Student: The target is a glyoxalase from Devosia ginsengisoli, or possibly one domain of it. Its sequence is MQTSSLYPLIQVGDVEATARFYETTLGFTRIFSSDWYVQLRAASEHPFEIALIDQDHDSIPEPARGPSRNVILSFYVEDAAAEYARLSDGALAIAQPLRDEVFGQRHFIAADPNGILLDIITPIEPDPEWLAANSA

The starting antibody Fv, numbered sequentially along each chain, is VH: QVQLVQSGAEVKKPGASVKVSCKASGYSYSLNLINWVRQAPGQGLEWMGNIYTEFGQTNYNEKFKNRVTMTRDTSTSTVYMELSSLRSEDTAVYYCARQFVYEFDYWGQGTLVTVSS VL: DIVMTQSPDSLAVSLGERATINCKSSQSLAGEYNNNNFLTWYQQKPGQPPKLLIYWASSRASGVPDRFSGSGSGTDFTLTISSLQAEDVAVYYCQNIKKIPFTFGGGTKVEIK

Co-folded model of the target and the binder:
């Protein structure tokens, strides 16, 4: 299957409010907007996009309607510690404070207004002992 | 419909502690942040701190350093604010408020705490 | 801490006339992406909790009448009631929501002349 684009479509209770969250907090821009659907582009040289849809819109098969759950959007950024220092002022819900992982991530985890997790990651050197134990 | 229902009025002596509850109902989606704001009689509004109810992460106004503790019970959709070492200037109405995105869109009815000898 | 300064402290306005409330912050409330300012306005009537009026400096909350409008950016913000009604008698507060602590202005009491 040859594809020209790929993006997650997230079902949310308030499309406008969620769109404003991504614009204000993470620097996304709207490339299409309606009262039940918004397409957002990340602050990137690459055309990374997400979309938001009213969770009750009738274009969604009825058994699948409802809020999206148990999704993590992962963002590789230049400096996760700098993002944490700027964003950890209490306005953004923080699920996990900034920490380093032995498998090579410096990251923190935030949440959007709908409970979708936002993992903000800077790659770091893995712990040498961990790498030795988990390499072929 | 979203409702925040707080515990009843309390009268305390200086040096005591008070624990105010705030029970949320009517949310169809996650409890994100609950903020606590107080208002002394005839005075303005003062932010005390917040709690992210899902994970228990808190932020406190430094003014209340080491006197305030915010906790939650996710099984009952209830948050608590405890203020210790009470002084007469802590006499106020204490509000809980839901934070949706950034704005405080729903507020509890308020809990009067009176600190007097 | 970001200090929020409201003016005037009180304001008497005839029914149907314009009321203007100013709010200044000691630091910019503009977001990094400059599309929004992290300023909120509340209305509080006697014996009631505050009620959300305006968020992001200029967006009306659901159910808020058109006569309420917010404007301004950076450090200077204005709440305008274009045609004062009897039910608008209240105290109005601005709030910093950019950086903890989320400080409020001192309030502006609006009365009918």
């Amino acid at each position: 299957m040859q594809t020209s684009s790929l993006y997650p479509l997230i079902q949310v209770g308030d499309v406008e409010a969620t769109a404003r969250f991504y614009e204000t907090t993470l620097g996304f821009t709207r490339i299409f907007s309606s009262d039940w659907y918004v397409q957002l582009r990340a602050a990137s040289e690459h055309p990374f996009e997400i979309a938001l849809i009213d969770q009750d819109h009738d274009s969604i098969p009825e058994p699948a309607r409802g809020p999206s759950r148990n999704v993590i959007l992962s963002f590789y950024v230049e400096d996760a510690a700098a993002e944490y220092a700027r964003l950890s002022d209490g306005a953004l819900a923080i699920a996990q404070p900034l920490r380093d992982e032995v498998f090579g991530q410096r990251h923190f985890i935030a949440a959007d207004p709908n409970g979708i997790l936002l993992d903000i990651i800077t790659p770091i050197e893995p712990d040498p002992e961990w790498l030795a134990a988990n390499s072929a | 419909q979203v409702q925040l229902v707080q515990s009843g009025a309390e009268v305390k002596k200086p040096g005591a502690s008070v624990k105010v509850s705030c029970k949320a109902s009517g949310y169809s989606y996650s409890l994100n942040l609950i903020n606590w704001v107080r208002q002394a009689p005839g005075q303005g509004l003062e932010w005390m701190g917040n709690i992210y109810t899902e994970f228990g992460q808190t932020n406190y106004n430094e003014k209340f350093k080491n006197r305030v503790t915010m906790t939650r019970d996710t099984s009952t959709s209830t948050v608590y604010m405890e203020l210790s070492s009470l002084r007469s200037e802590d006499t106020a109405v204490y509000y809980c408020a839901r934070q949706f995105v950034y704005e405080f869109d729903y507020w509890g009815q308020g809990t009067l705490v009176t600190v007097s000898s | 801490d970001i200090v929020m300064t409201q003016s005037p402290d009180s304001l008497a306005v005839s029914l149907g006339e314009r009321a203007t409330i100013n709010c200044k912050s000691s630091q910019s409330l503009a977001g990094e992406y400059n599309n929004n300012n992290f300023l909120t306005w509340y209305q509080q009537k006697p014996g009631q909790p505050p009620k959300l009026l305006i968020y992001w400096a200029s967006s009306r909350a659901s159910g808020v009448p058109d006569r309420f409008s917010g404007s301004g950016s950076g450090t200077d913000f204005t709440l305008t009631i274009s045609s004062l009604q009897a039910e608008d008698v209240a105290v109005y507060y601005c709030q910093n929501i950019k950086k903890i602590p989320f400080t409020f202005g001192g309030g502006t009491k609006v009365e009918i002349k």

Where does it sit?

Tutor: Against the target's helix around Thr24, the stretch from Arg86 to Ala95, and the loop holding Pro113. Every structure and outcome here is computed, with no binding measured.

Student: The first round combines heavy-chain N32S and V101F with light-chain F38W and F102L. Asn32 grazes target Asp112 and Pro113, Val101 meets Ala17, Phe21 and Pro113, Phe38 meets Thr24, and Phe102 covers Gly90 and Ala91. Does this favour binding?

Tutor: It is predicted to disfavour it strongly, leaving no reliable pose. The larger rings may crowd the site, but no single mutation can be blamed.

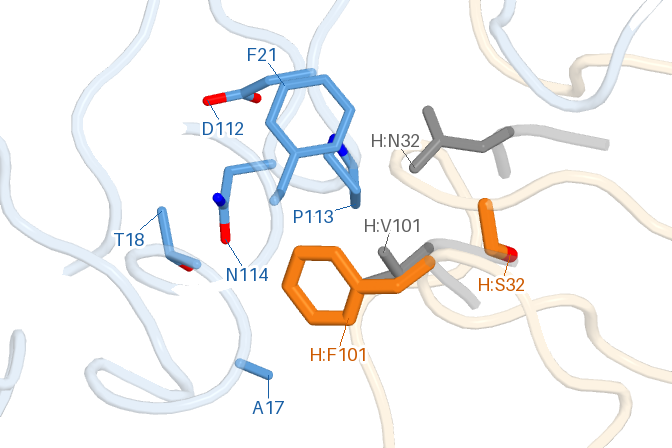
Heavy-chain V101F and N32S near target Phe21 and Pro113, with old side chains gray, new ones orange and target residues blue. Only one of the repeated predictions is pictured each time, with dashes for its possible hydrogen bonds; a bond that most other predictions lack is treated as absent in the text.

Student: Take heavy-chain S28T and L33F. Ser28 has no steady contact, while Leu33 rests on target Ala93. Affinity-enhancing or reducing?

Tutor: Expected to be reducing. Phe33 adds target Leu92, and heavy-chain Leu31 and Gln57 gain contacts, but heavy-chain Tyr52 loses Ile94, Ala95 and Ala111. The ring may displace that neighbour.

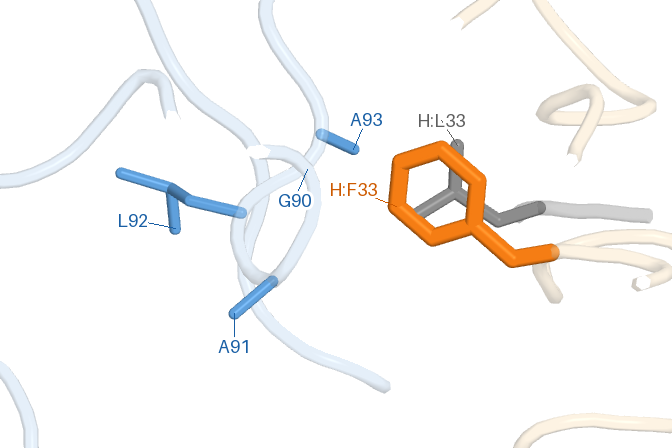
Heavy-chain L33F beside target Leu92 and Ala93.

Student: Heavy-chain Tyr102 hydrogen-bonds to target Thr25 and lies against Ala91, while light-chain Phe38 meets Thr24. Which way does binding move with Y102W and F38Y?

Tutor: Sharply downward in the prediction, with no trustworthy pose. Tryptophan lacks tyrosine's hydroxyl, although either mutation could be responsible.

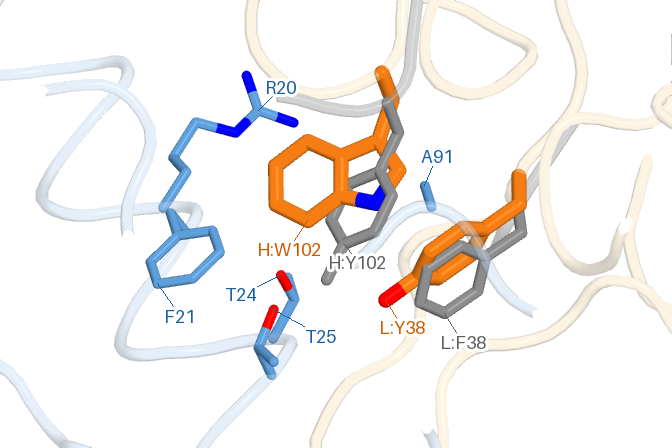
Heavy-chain Y102W and light-chain F38Y near target Thr24, Thr25 and Ala91.

Student: Would heavy-chain Y102M with light-chain N36R improve, impair or maintain binding? The old residues hydrogen-bond to target Thr25 and Thr24, respectively.

Tutor: Likely impair it badly, as no dependable complex is predicted. Both bonds are at risk, and arginine might repel target Arg20.

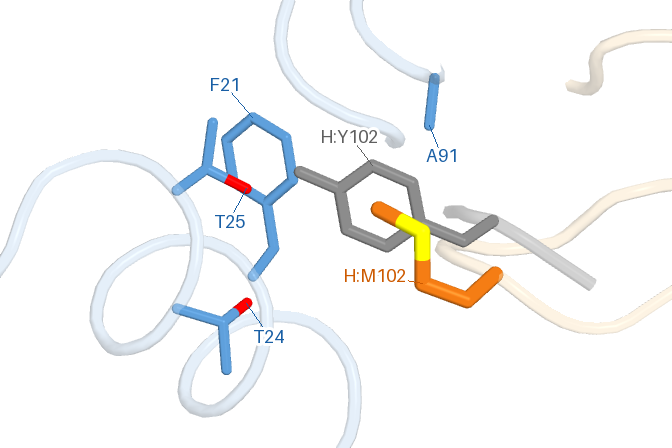
Heavy-chain Y102M near target Thr25 and Ala91.

Student: Heavy-chain N32Y alters the residue brushing target Asp112 and Pro113, and light-chain F38Y the ring on Thr24. Is binding favoured?

Tutor: Heavily disfavoured, the prediction says, and the pose is uncertain. Both losing variants with F38Y carry another mutation, so it is only a suspect.

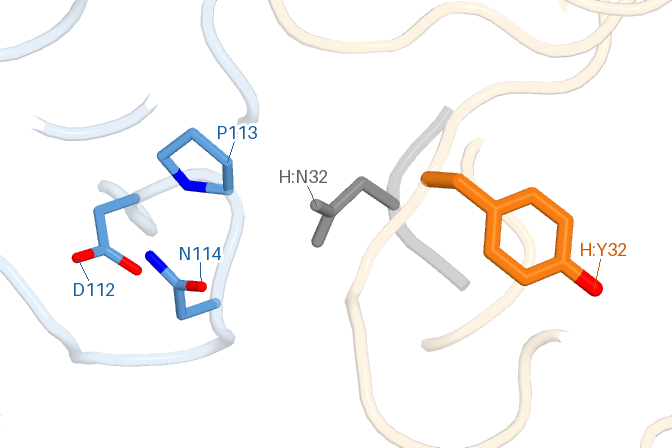
Heavy-chain N32Y beside target Asp112 and Pro113.

Student: Next, heavy-chain Y102H, at the contact with target Thr25 and Ala91, and light-chain I97V, where isoleucine skims Ala91. Enhancing or reducing?

Tutor: Expected to be strongly reducing, without a credible pose. Histidine can hydrogen-bond, but may lack tyrosine's reach.

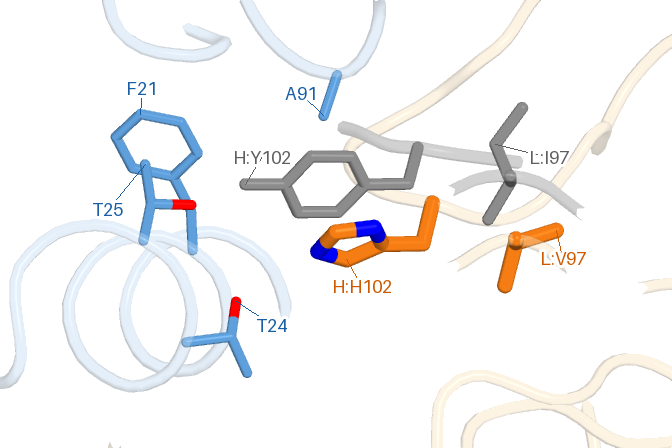
Heavy-chain Y102H and light-chain I97V near target Thr25 and Ala91.

Student: Heavy-chain Gln99 hydrogen-bonds to target Ala91's backbone. Light-chain Ile100 leans on Asp89, sharing a backbone hydrogen bond. Which direction for Q99L with I100R?

Tutor: Upward: predicted binding improves, and this becomes the working design. Leu99 presses against Ala91. Arg100 keeps the Asp89 contacts and adds hydrogen bonds to the backbone of Ser88 and Gly90. Arginine's long, donor-rich side chain suits exposed carbonyls, and the pair together apparently outweighs a lost salt bridge between light-chain Glu32 and target Arg86.

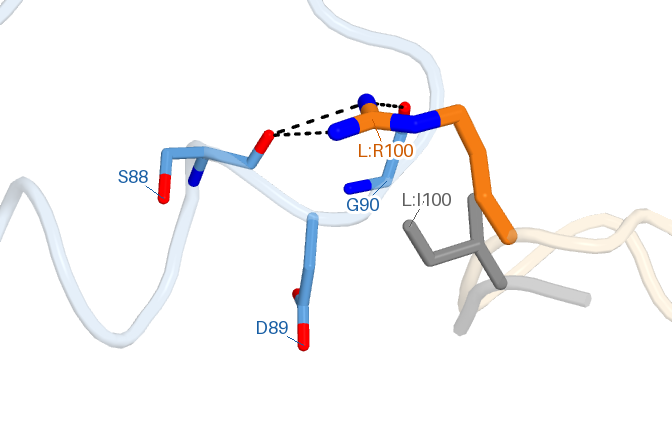
Light-chain I100R beside target Ser88, Asp89 and Gly90.

Student: What is the estimate for light-chain N36D and S59D? Asn36 touches and hydrogen-bonds to target Thr24, and Ser59 now has no steady partner.

Tutor: Predicted binding is about maintained, so the working design stays. Both aspartates form salt bridges with target Arg20, and the Thr24 bond survives. Perhaps shedding water costs these charges what pairing gains.

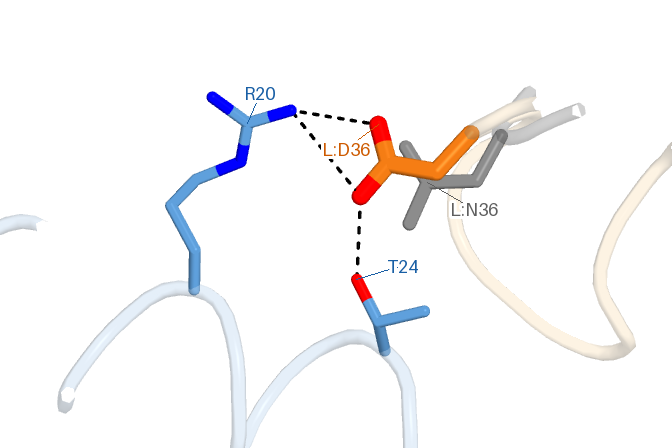
Light-chain N36D beside target Arg20 and Thr24.

Student: Consider heavy-chain F55I, L99Y and Y102P with light-chain F38M. Phe55 contacts target Ala95 and Leu117, Leu99 meets Ala91, Tyr102 holds Thr25 and Ala91, and Phe38 meets Thr24. Favourable or unfavourable?

Tutor: Very unfavourable in the prediction, with no settled pose. Proline cannot make tyrosine's hydrogen bond and may bend the loop, though the other mutations cloud the cause.

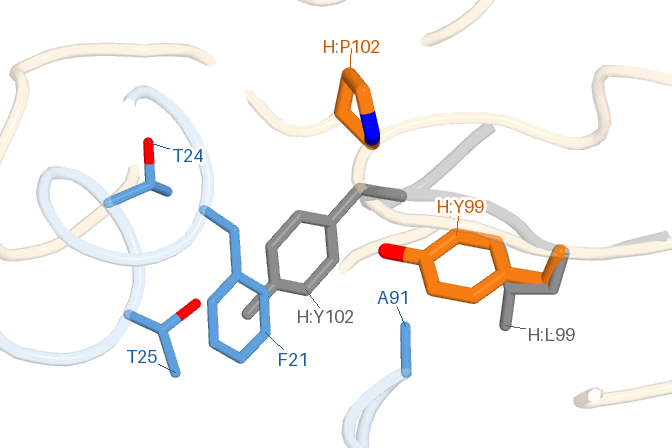
Heavy-chain Y102P and L99Y near target Thr25 and Ala91, overlaid on the working design's pose.

Student: Now heavy-chain L31V and Q57T with light-chain G31V and E32L. Leu31 touches target Asn114 and Gly115, Gln57 hydrogen-bonds to Ala95's backbone, Gly31 has no steady contact, and Glu32 lies against Arg86. Enhancing or reducing?

Tutor: Expected to be enhancing, so all four enter the working design. Heavy-chain Val31 nestles against target Pro113 with a backbone-to-backbone hydrogen bond, while Thr57 only brushes Ile94. In the light chain, Leu32 stays on Arg86, Val31 grazes Thr24, and Tyr33 picks up Thr24 as Phe38 lets go. The shorter heavy-chain valine may let the backbones approach, but the credit is shared.

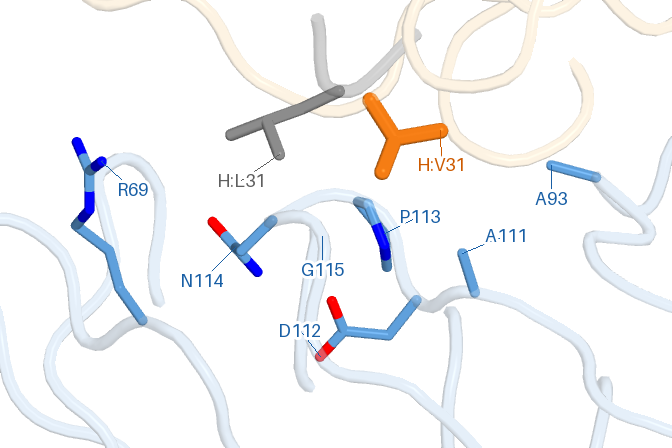
Heavy-chain L31V near target Pro113, Asn114 and Gly115.

Student: Light-chain Tyr33 spans target Thr24 through Gly27, and Lys99 rests on Asp89. Where do Y33I and K99N send binding?

Tutor: Steeply downward by prediction, with no convincing pose. Losing a broad ring, or a positive charge beside aspartate, could explain it.

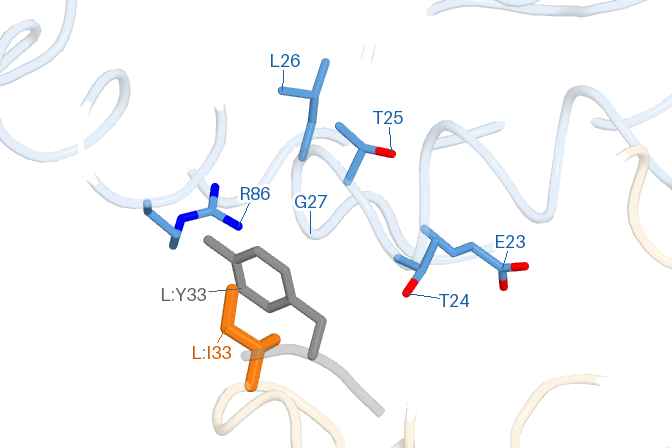
Light-chain Y33I near target Thr24 through Gly27, overlaid on the working design's pose.

Student: How would heavy-chain L99R with light-chain W56F fare? Leu99 contacts target Ala91, and Trp56 covers Arg20 and Thr24.

Tutor: They likely impair binding greatly, and the modelled pose is unreliable. Arginine may bury a charge against alanine, while phenylalanine offers Arg20 a smaller face.

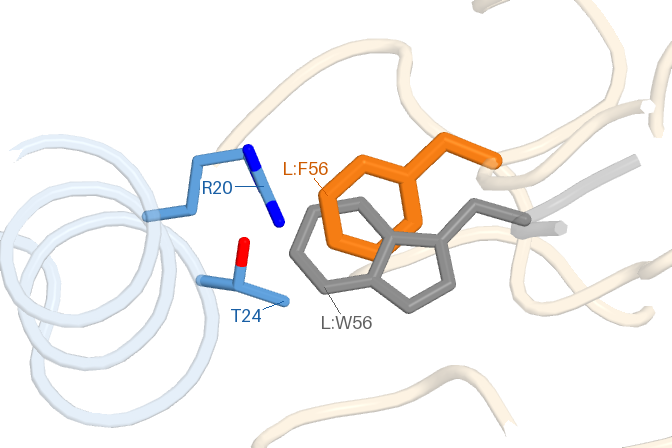
Light-chain W56F beside target Arg20 and Thr24.

Student: Take heavy-chain S28N, Y52F and Y102E with light-chain K98I. Ser28 grazes target Gln55, Tyr52 covers Ala93 through Ala95 and Ala111, Tyr102 holds Thr24, Thr25 and Ala91, and Lys98 skims Asp89 and Gly90. Is binding favoured?

Tutor: It is predicted to be strongly disfavoured. Phe52 keeps the same partners, and Asn28 and Ile98 remain marginal. Glu102 barely reaches the target, losing the Thr25 bond. Light-chain Asn36 loses its Thr24 bond too, though light-chain Tyr33 gains one to Arg86. Removing Tyr102 seems the likeliest cause.

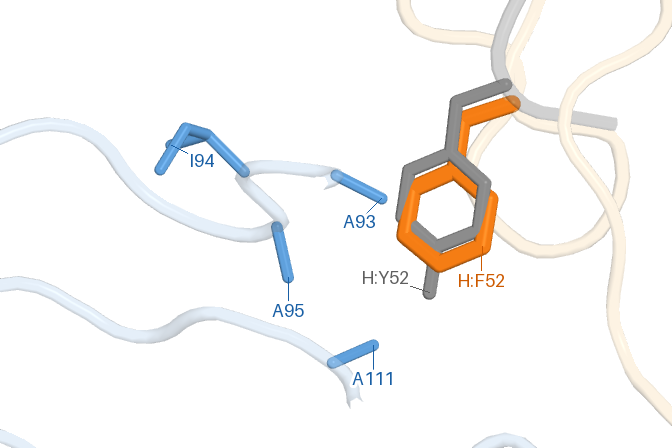
Heavy-chain Y52F beside target Ala93, Ile94, Ala95 and Ala111.

Student: And heavy-chain F55I with light-chain K98Q, R100Y and F102W? Phe55 meets target Ala95, Lys98 skims Asp89 and Gly90, Arg100 bonds to the backbone from Ser88 to Gly90, and Phe102 covers Gly90 and Ala91. Enhancing or reducing?

Tutor: Expected to be greatly reducing, with no secure pose. Tyrosine probably cannot reproduce arginine's bonds, and tryptophan may crowd the loop.

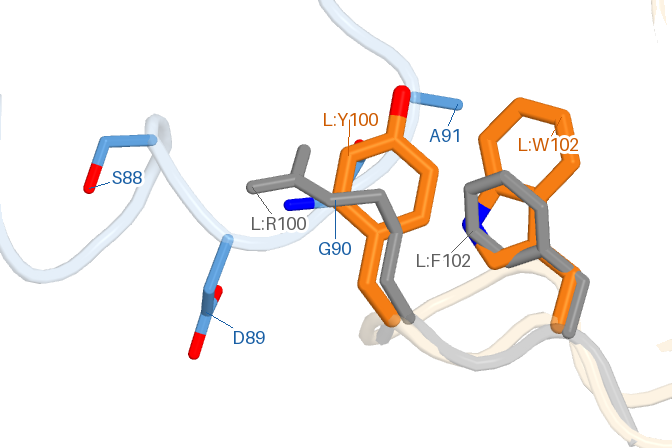
Light-chain R100Y and F102W near target Ser88 through Ala91, overlaid on the working design's pose.

Student: Which design comes out best?

Tutor: The one carrying heavy-chain L31V, Q57T and Q99L with light-chain G31V, E32L and I100R. Its modelled interface is confident, and it is predicted to bind far better than the start. Its sequence is VH: QVQLVQSGAEVKKPGASVKVSCKASGYSYSVNLINWVRQAPGQGLEWMGNIYTEFGTTNYNEKFKNRVTMTRDTSTSTVYMELSSLRSEDTAVYYCARLFVYEFDYWGQGTLVTVSS VL: DIVMTQSPDSLAVSLGERATINCKSSQSLAVLYNNNNFLTWYQQKPGQPPKLLIYWASSRASGVPDRFSGSGSGTDFTLTISSLQAEDVAVYYCQNIKKRPFTFGGGTKVEIK

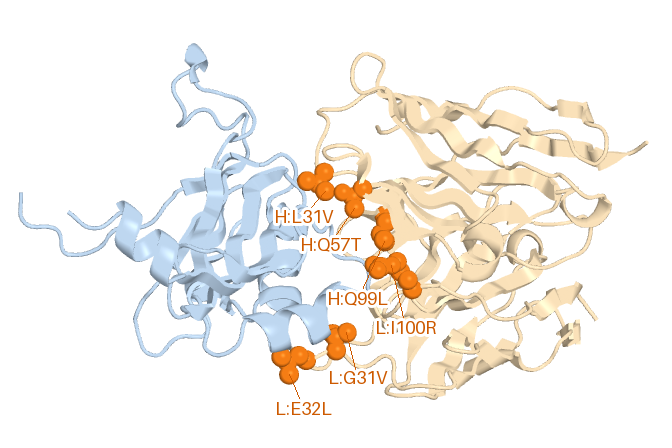
The final complex, target pale blue and binder pale orange, with side chains that differ from the start as orange spheres.

Student: So what does this target want?

Tutor: The predictions favour aromatic rings along its helix: light-chain Trp56 on Arg20, light-chain Tyr33 across Thr24 to Gly27, and heavy-chain Tyr102 bonding to Thr25. Every variant replacing Tyr102 fares far worse, though none changes it alone.

Target Ala91, Ala93 and Pro113 appear to suit modest hydrophobic side chains, namely heavy-chain Leu99, Leu33, Val31 and Val101, with heavy-chain Tyr52 covering Ala93 to Ala95. The loop around Asp89 suits light-chain Lys99 and Arg100, the latter supplying hydrogen bonds to its backbone, with light-chain Phe102 over Gly90 and Ala91.

Extra salt bridges to target Arg20 bring no clear predicted gain. Since mutations come in groups, the cautions are tentative: avoid trading away the rings along the helix, enlarging residues already in contact with small target side chains, or putting charge against Ala91.